Mutations in a minibinder against VPS25

The target is the ESCRT-II complex subunit VPS25 from Viridiplantae: MQKLGEFKLPHFFNYPPYFTLQPVRDTREKQVQLWKDLILDYCRTQKVFVIGLEEEFPLFSNPVIGRSLTHEAREAFLSALVADGRAEWMDKGHRKCLILWHRIQEWAEILVQFARDNGLEDGVVTMEEIRFGTESQGTELQGIDRTILNRALKILEQKGKLVVFKGTSTDDEGVKFSL

The starting minibinder has this sequence: MTDEEALKALREELKEENGESEEMEEFFEEVEKDPRLIGFLADLFVKNGRIVSDLSDFPYFRR

All structures and binding effects described here are computed, not measured.

1. Should D43E, V52A, S53R and F58L go forward together? Binder Asp43 hydrogen-bonds to target Thr27 and forms a salt bridge with Lys30. Binder Val52 touches target Gln22 and Pro23, while Ser53 and Phe58 meet target Pro17 and Tyr15, respectively. Result: No; they are predicted to undermine binding. The mutant cannot be placed reliably on the target, and no single mutation can be blamed.

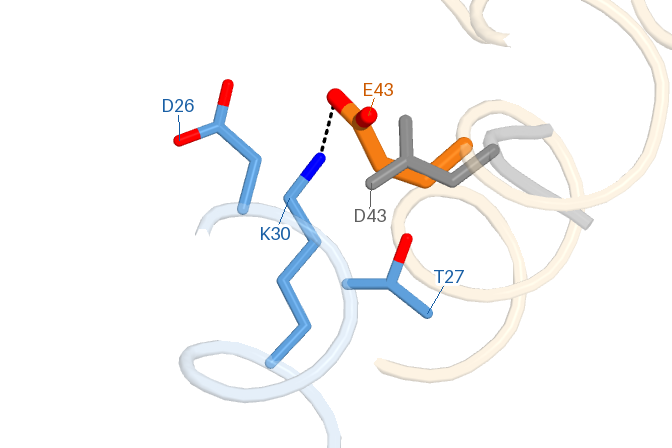
D43E, with the old side chain gray, the new one orange, and target Asp26, Thr27 and Lys30 blue. Only one of the repeated predictions is pictured each time, with dashes for its possible hydrogen bonds; the discussion ignores those that don't recur across predictions.

2. Is L10F deleterious to binding? Leu10, in the binder's first helix, has no consistent target contact. Result: No, it is predicted to be neutral, and the parent sequence stays. Phe10 finds no lasting partner either. Elsewhere, binder Phe27 gains contact with target His11, and binder Val52 loses target Pro23.

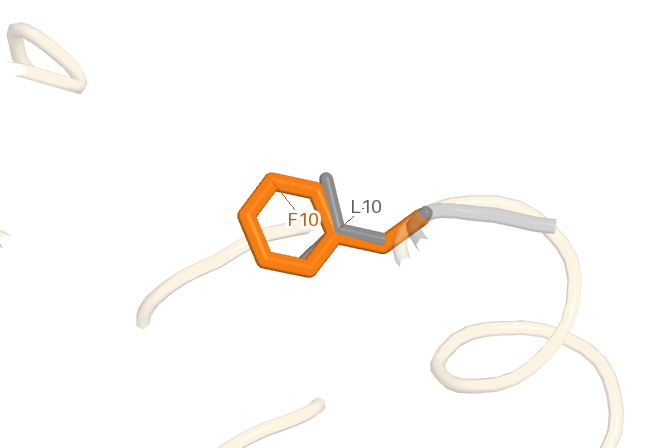
L10F, with no target residue near enough to draw.

3. How is F40V expected to bind relative to the parent sequence? Phe40, in the binder's third helix, nestles among target Tyr15, Tyr18, Gln22, Thr27, Lys30, Gln31 and Leu34. Result: Predicted binding is impaired, and Phe40 stays. No dependable bound arrangement emerges. Valine is probably too small to fill the space occupied by the aromatic ring.

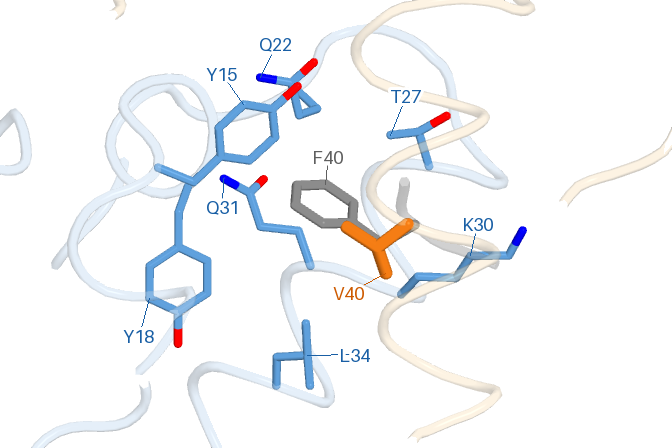
F40V among target Tyr15, Tyr18, Gln22, Thr27, Lys30, Gln31 and Leu34.

4. True or false: the mutant with F40S, L44R, V52I and F58I is predicted to bind less tightly than the parent sequence? Beside Phe40 and its broad contacts, binder Leu44 touches target Tyr15, Pro17 and Thr27. Binder Val52 meets target Gln22 and Pro23, and Phe58 meets target Tyr15. Result: True, it is predicted to bind less tightly and is dropped. Its placement is uncertain. Losing the ring at position 40 may contribute, as with F40V, but that effect is not isolated.

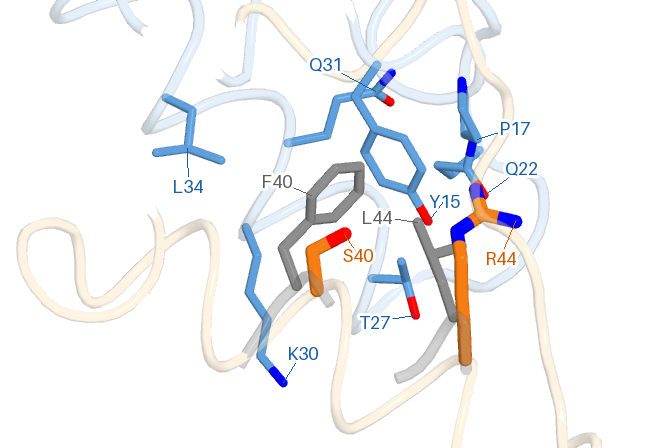
F40S and L44R laid onto the earlier design's pose, with target Tyr15, Pro17, Gln22, Thr27, Lys30, Gln31 and Leu34.

5. Is K47Q harmful or helpful to the complex? Lys47, in the binder's third helix, has no stable target partner. Result: Helpful in the prediction, and it enters the parent sequence. Gln47 rests against target Val24 and hydrogen-bonds to Thr27, which loses its bond to binder Asn48. Binder Glu26 and Phe27 gain target His11, while binder Asp3 and Phe40 lose target Lys30. A neutral amide plausibly suits this spot by bonding to threonine without bringing positive charge near Lys30.

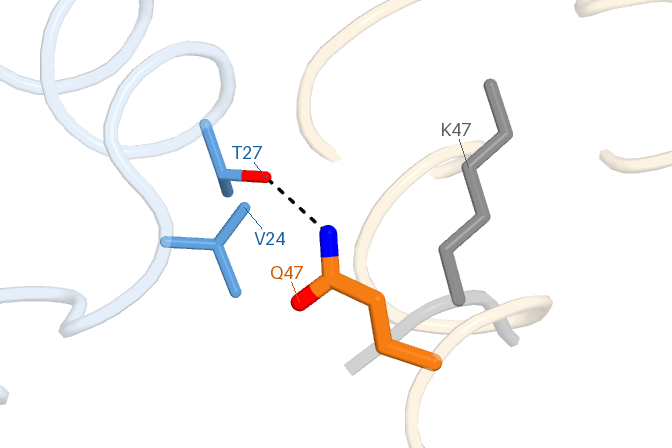
K47Q with target Val24 and Thr27, the old binder laid onto the new pose.

6. Should L10F go forward on the parent sequence carrying Gln47? Binder Leu10 now just grazes target Tyr15. Result: Yes; it is predicted to boost binding and is kept. Phe10 lies against Tyr15, and binder Tyr60 gains packing and a hydrogen bond with target Asn14. The contrast with mutant 2 suggests that the larger ring helps only when the rest of the binder brings it within reach of Tyr15.

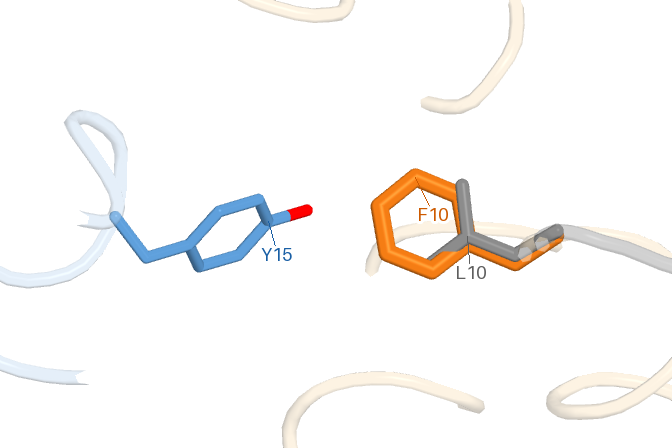
L10F beside target Tyr15.

7. Is Y60S deleterious to binding? Binder loop residue Tyr60 hydrogen-bonds to target Gln2 and Asn14 and leans on His11 and Asn14. Result: Yes, it is predicted to be deleterious, so Tyr60 stays. Ser60 holds none of these contacts, and binder Asp57 loses target Ile65. Serine retains a hydroxyl but is probably too short to reach the same partners.

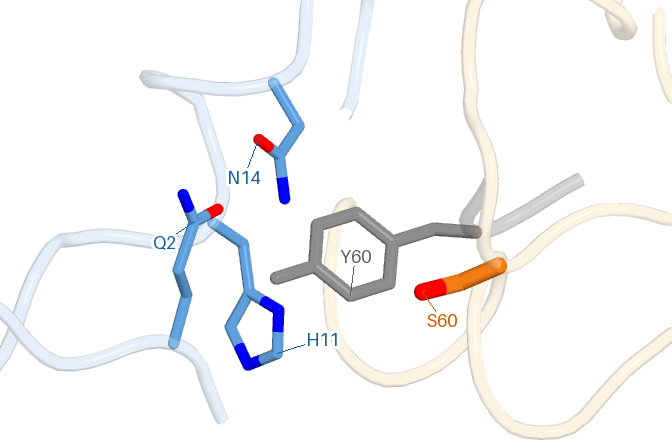
Y60S with target Gln2, His11 and Asn14.

8. What binding outcome is expected for Q47R? Binder Gln47 touches target Val24 and hydrogen-bonds to Thr27. Result: Predicted binding is greatly impaired, and Gln47 stays. Arg47 loses both contacts and sits near target Lys30, so repulsion between positive charges is a likely cause. Binder Phe10, Phe27 and Glu30 also lose contacts. New links from binder Asn48 to target Thr27 and binder Asp54 to target Arg67 apparently cannot compensate.

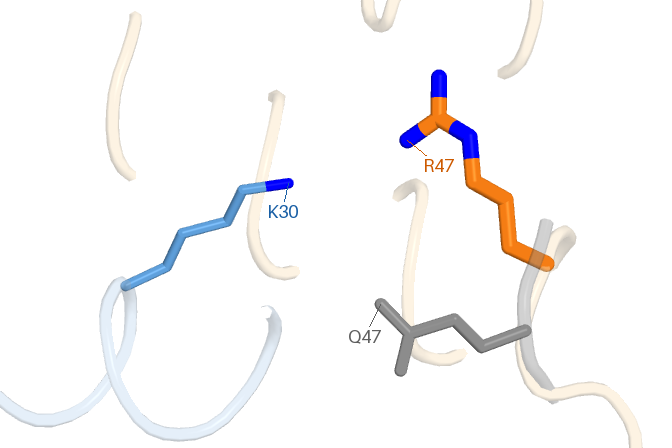
Q47R with target Lys30, the old binder laid onto the new pose.

9. True or false: the Y60F mutant is expected to bind less tightly than the parent sequence? The mutation removes only the hydroxyl of binder Tyr60, which contacts target Gln2, His11 and Asn14. Result: True, it is predicted to bind far less tightly and is dropped. Phe60 makes no lasting contact, and binder Pro59 loses target Val64. The hydroxyl may anchor the ring, though the contacts do not explain why this costs more than Y60S.

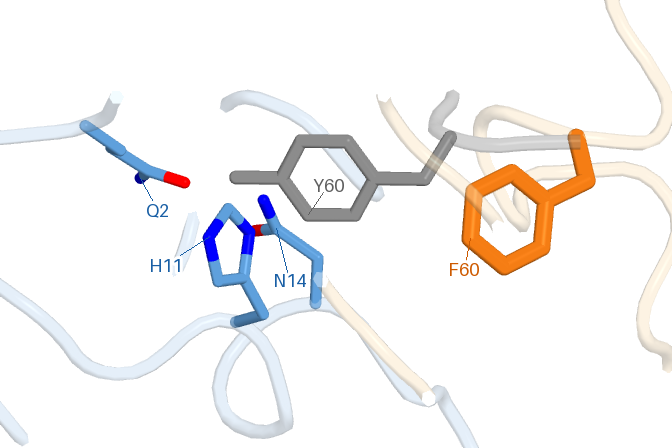
Y60F with target Gln2, His11 and Asn14.

10. Is R36T harmful or helpful to the complex? Arg36, in the binder's third helix, touches target Leu34 and forms a salt bridge with Asp37. Result: Helpful, as modelled, and it joins the parent sequence. Thr36 gives up the salt bridge but fits against target Lys30, Gln33 and Leu34. Close packing by a short, uncharged side chain may be worth more here than a flexible ion pair.

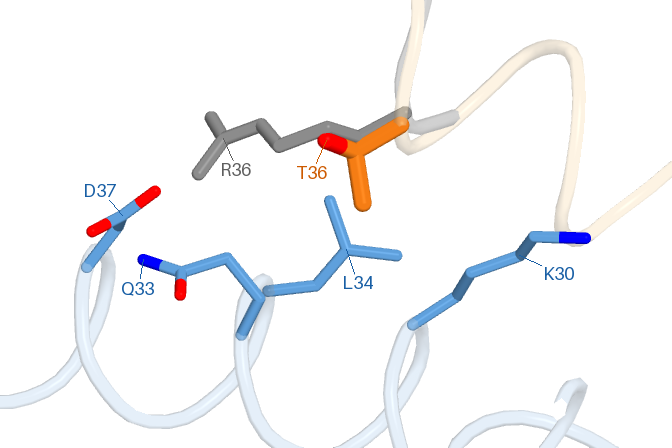
R36T with target Lys30, Gln33, Leu34 and Asp37.

11. Should R62S go forward? Arg62, near the binder's C terminus, has no regular target contact. Result: Optional; predicted binding is about the same, and it is not adopted. Ser62 also lacks a partner, which probably explains the tolerance, although binder Leu55 loses target Pro16.

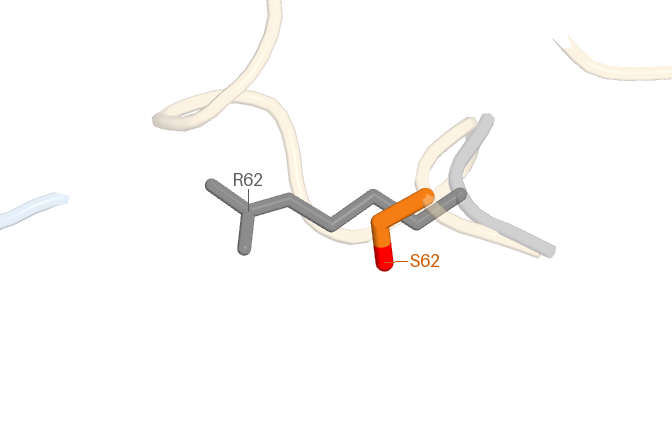
R62S, with no target residue near enough to draw.

12. Is L55D deleterious to binding? Binder loop residue Leu55 lies against target Tyr15, Pro16 and Pro17. Result: No, it is predicted to be neutral, and Leu55 stays. Asp55 loses that packing, and binder Phe40, Phe58 and Pro59 shed contacts, while binder Ile51 gains target Pro23. The contacts do not readily explain why so little changes.

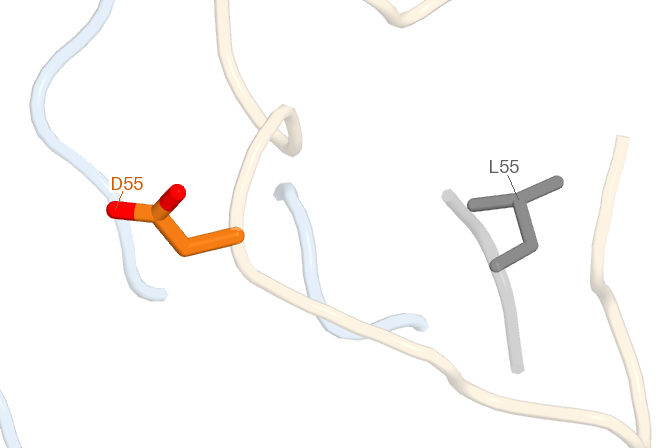
L55D, the old binder laid onto the new pose, with no target residue near enough to draw.

13. What binding outcome is expected for E30R, T36I, L44F and F58L together? Binder Glu30 touches target Pro10 and hydrogen-bonds to the backbone of His11 and Phe12. Binder Thr36 meets target Lys30, Gln33 and Leu34; Leu44 meets target Tyr15, Pro17, Gln22 and Thr27; and Phe58 meets target Asn14, Tyr15 and Pro16. Result: Predicted binding is greatly impaired, and the set is dropped. The complex cannot be modelled with confidence. Arginine's inability to replace glutamate as a hydrogen-bond acceptor is one possible cause among several.

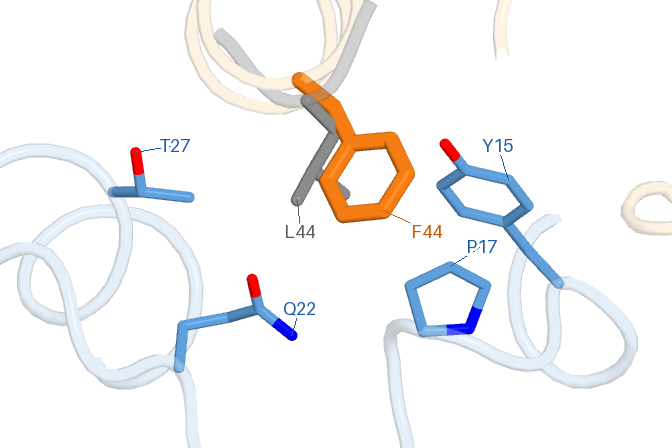
L44F with target Tyr15, Pro17, Gln22 and Thr27.

14. True or false: the F27L mutant is predicted to bind less tightly than the parent sequence? Phe27, in the binder's second helix, rests against target His11 and Phe12. Result: True, computed binding is weaker, and Phe27 stays. Leu27 reaches the same residues, but binder Leu55 loses target Tyr15 and Pro16, and binder Phe58 loses target Asn14. A flat ring may fit His11 and Phe12 better than a branched chain.

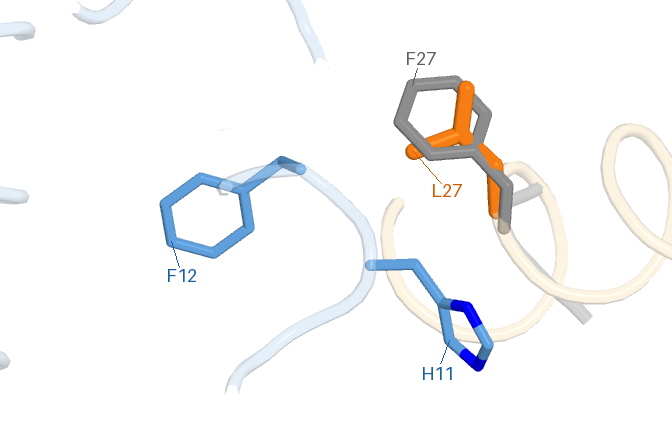
F27L with target His11 and Phe12.

15. Are K33S, L41I, L44V and Y60E together harmful or helpful? Binder Lys33 has no consistent partner, Leu41 touches target Tyr15, and Leu44 touches target Tyr15, Pro17, Gln22 and Thr27. Binder Tyr60 meets target His11 and hydrogen-bonds to Asn14. Result: Helpful in the prediction, and all are kept. Ser33 remains free, Ile41 retains Tyr15, Val44 retains only Pro17, and Glu60 just brushes target Thr20. Binder Phe27 gains target Tyr15, while binder Phe40 and Leu55 lose some contacts. Repacking around Tyr15 might offset losing Tyr60, but no individual mutation can be credited.

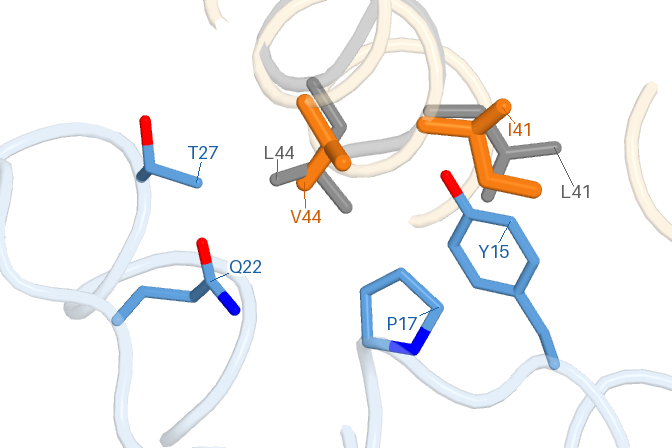
L44V and L41I with target Tyr15, Pro17, Gln22 and Thr27.

16. Should D34N go forward? Binder loop residue Asp34 only skims target Leu34. Result: Optional; computed binding seems unaffected, and Asp34 stays. Asn34 makes the same marginal contact, suggesting that the charge matters little here.

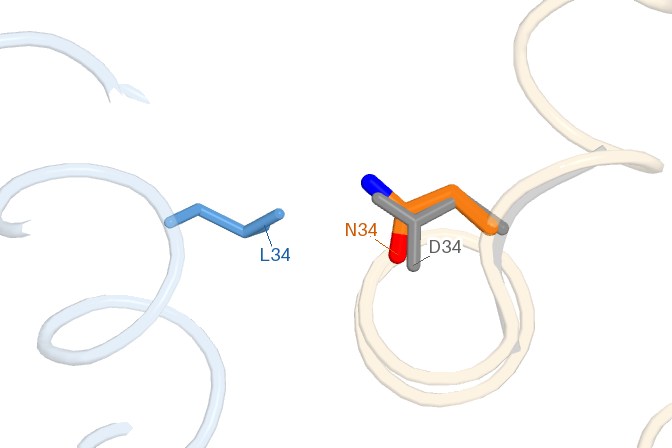
D34N beside target Leu34.

17. Is L7I deleterious to binding? Leu7, in the binder's first helix, has no persistent target contact. Result: No, it is predicted to be neutral, and Leu7 stays. Ile7 likewise lacks a partner, probably explaining the tolerance. A new salt bridge from binder Asp57 to target Arg67 brings no evident benefit.

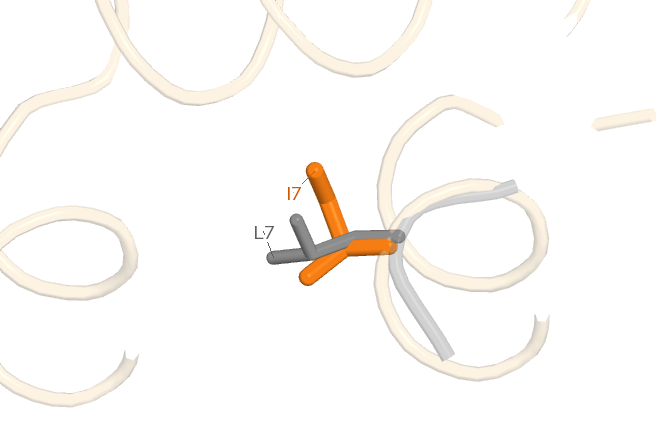
L7I, with no target residue near enough to draw.

The best design is mutant 15, carrying L10F, K33S, R36T, L41I, L44V, K47Q and Y60E. Its interface is modelled with confidence, and it is predicted to bind far better than the starting design.

Its sequence is: MTDEEALKAFREELKEENGESEEMEEFFEEVESDPTLIGFIADVFVQNGRIVSDLSDFPEFRR

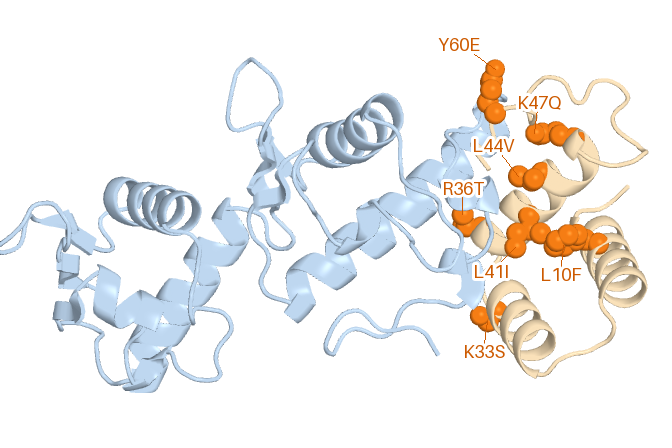
The final complex, with the target pale blue, the binder pale orange, and side chains that differ from the start as orange spheres.

Against VPS25, the predictions favor an interface built on aromatic binder residues: Phe40 in the patch lined by target Tyr15, Tyr18 and Leu34, Phe27 against target His11, Phe12 and Tyr15, and Phe10 where it can reach Tyr15. Aliphatic binder residues Leu37, Ile41 and Val44 add packing against target Phe12, Leu34, Tyr15 and Pro17, and compact Thr36 is preferred to arginine.

Among polar contacts, the predictions favor neutral Gln47 bonding to target Thr27. The best design also retains acidic Glu30 at the backbone of target His11 and Phe12, and Asp43 at target Thr27 and Lys30, although neither is tested alone.

The predictions argue against shrinking binder Phe40, replacing Phe27 with leucine, or placing positive charge at position 47 near target Lys30. Binder Tyr60 calls for caution: serine or phenylalanine alone weakens predicted binding, and glutamate appears only alongside other mutations.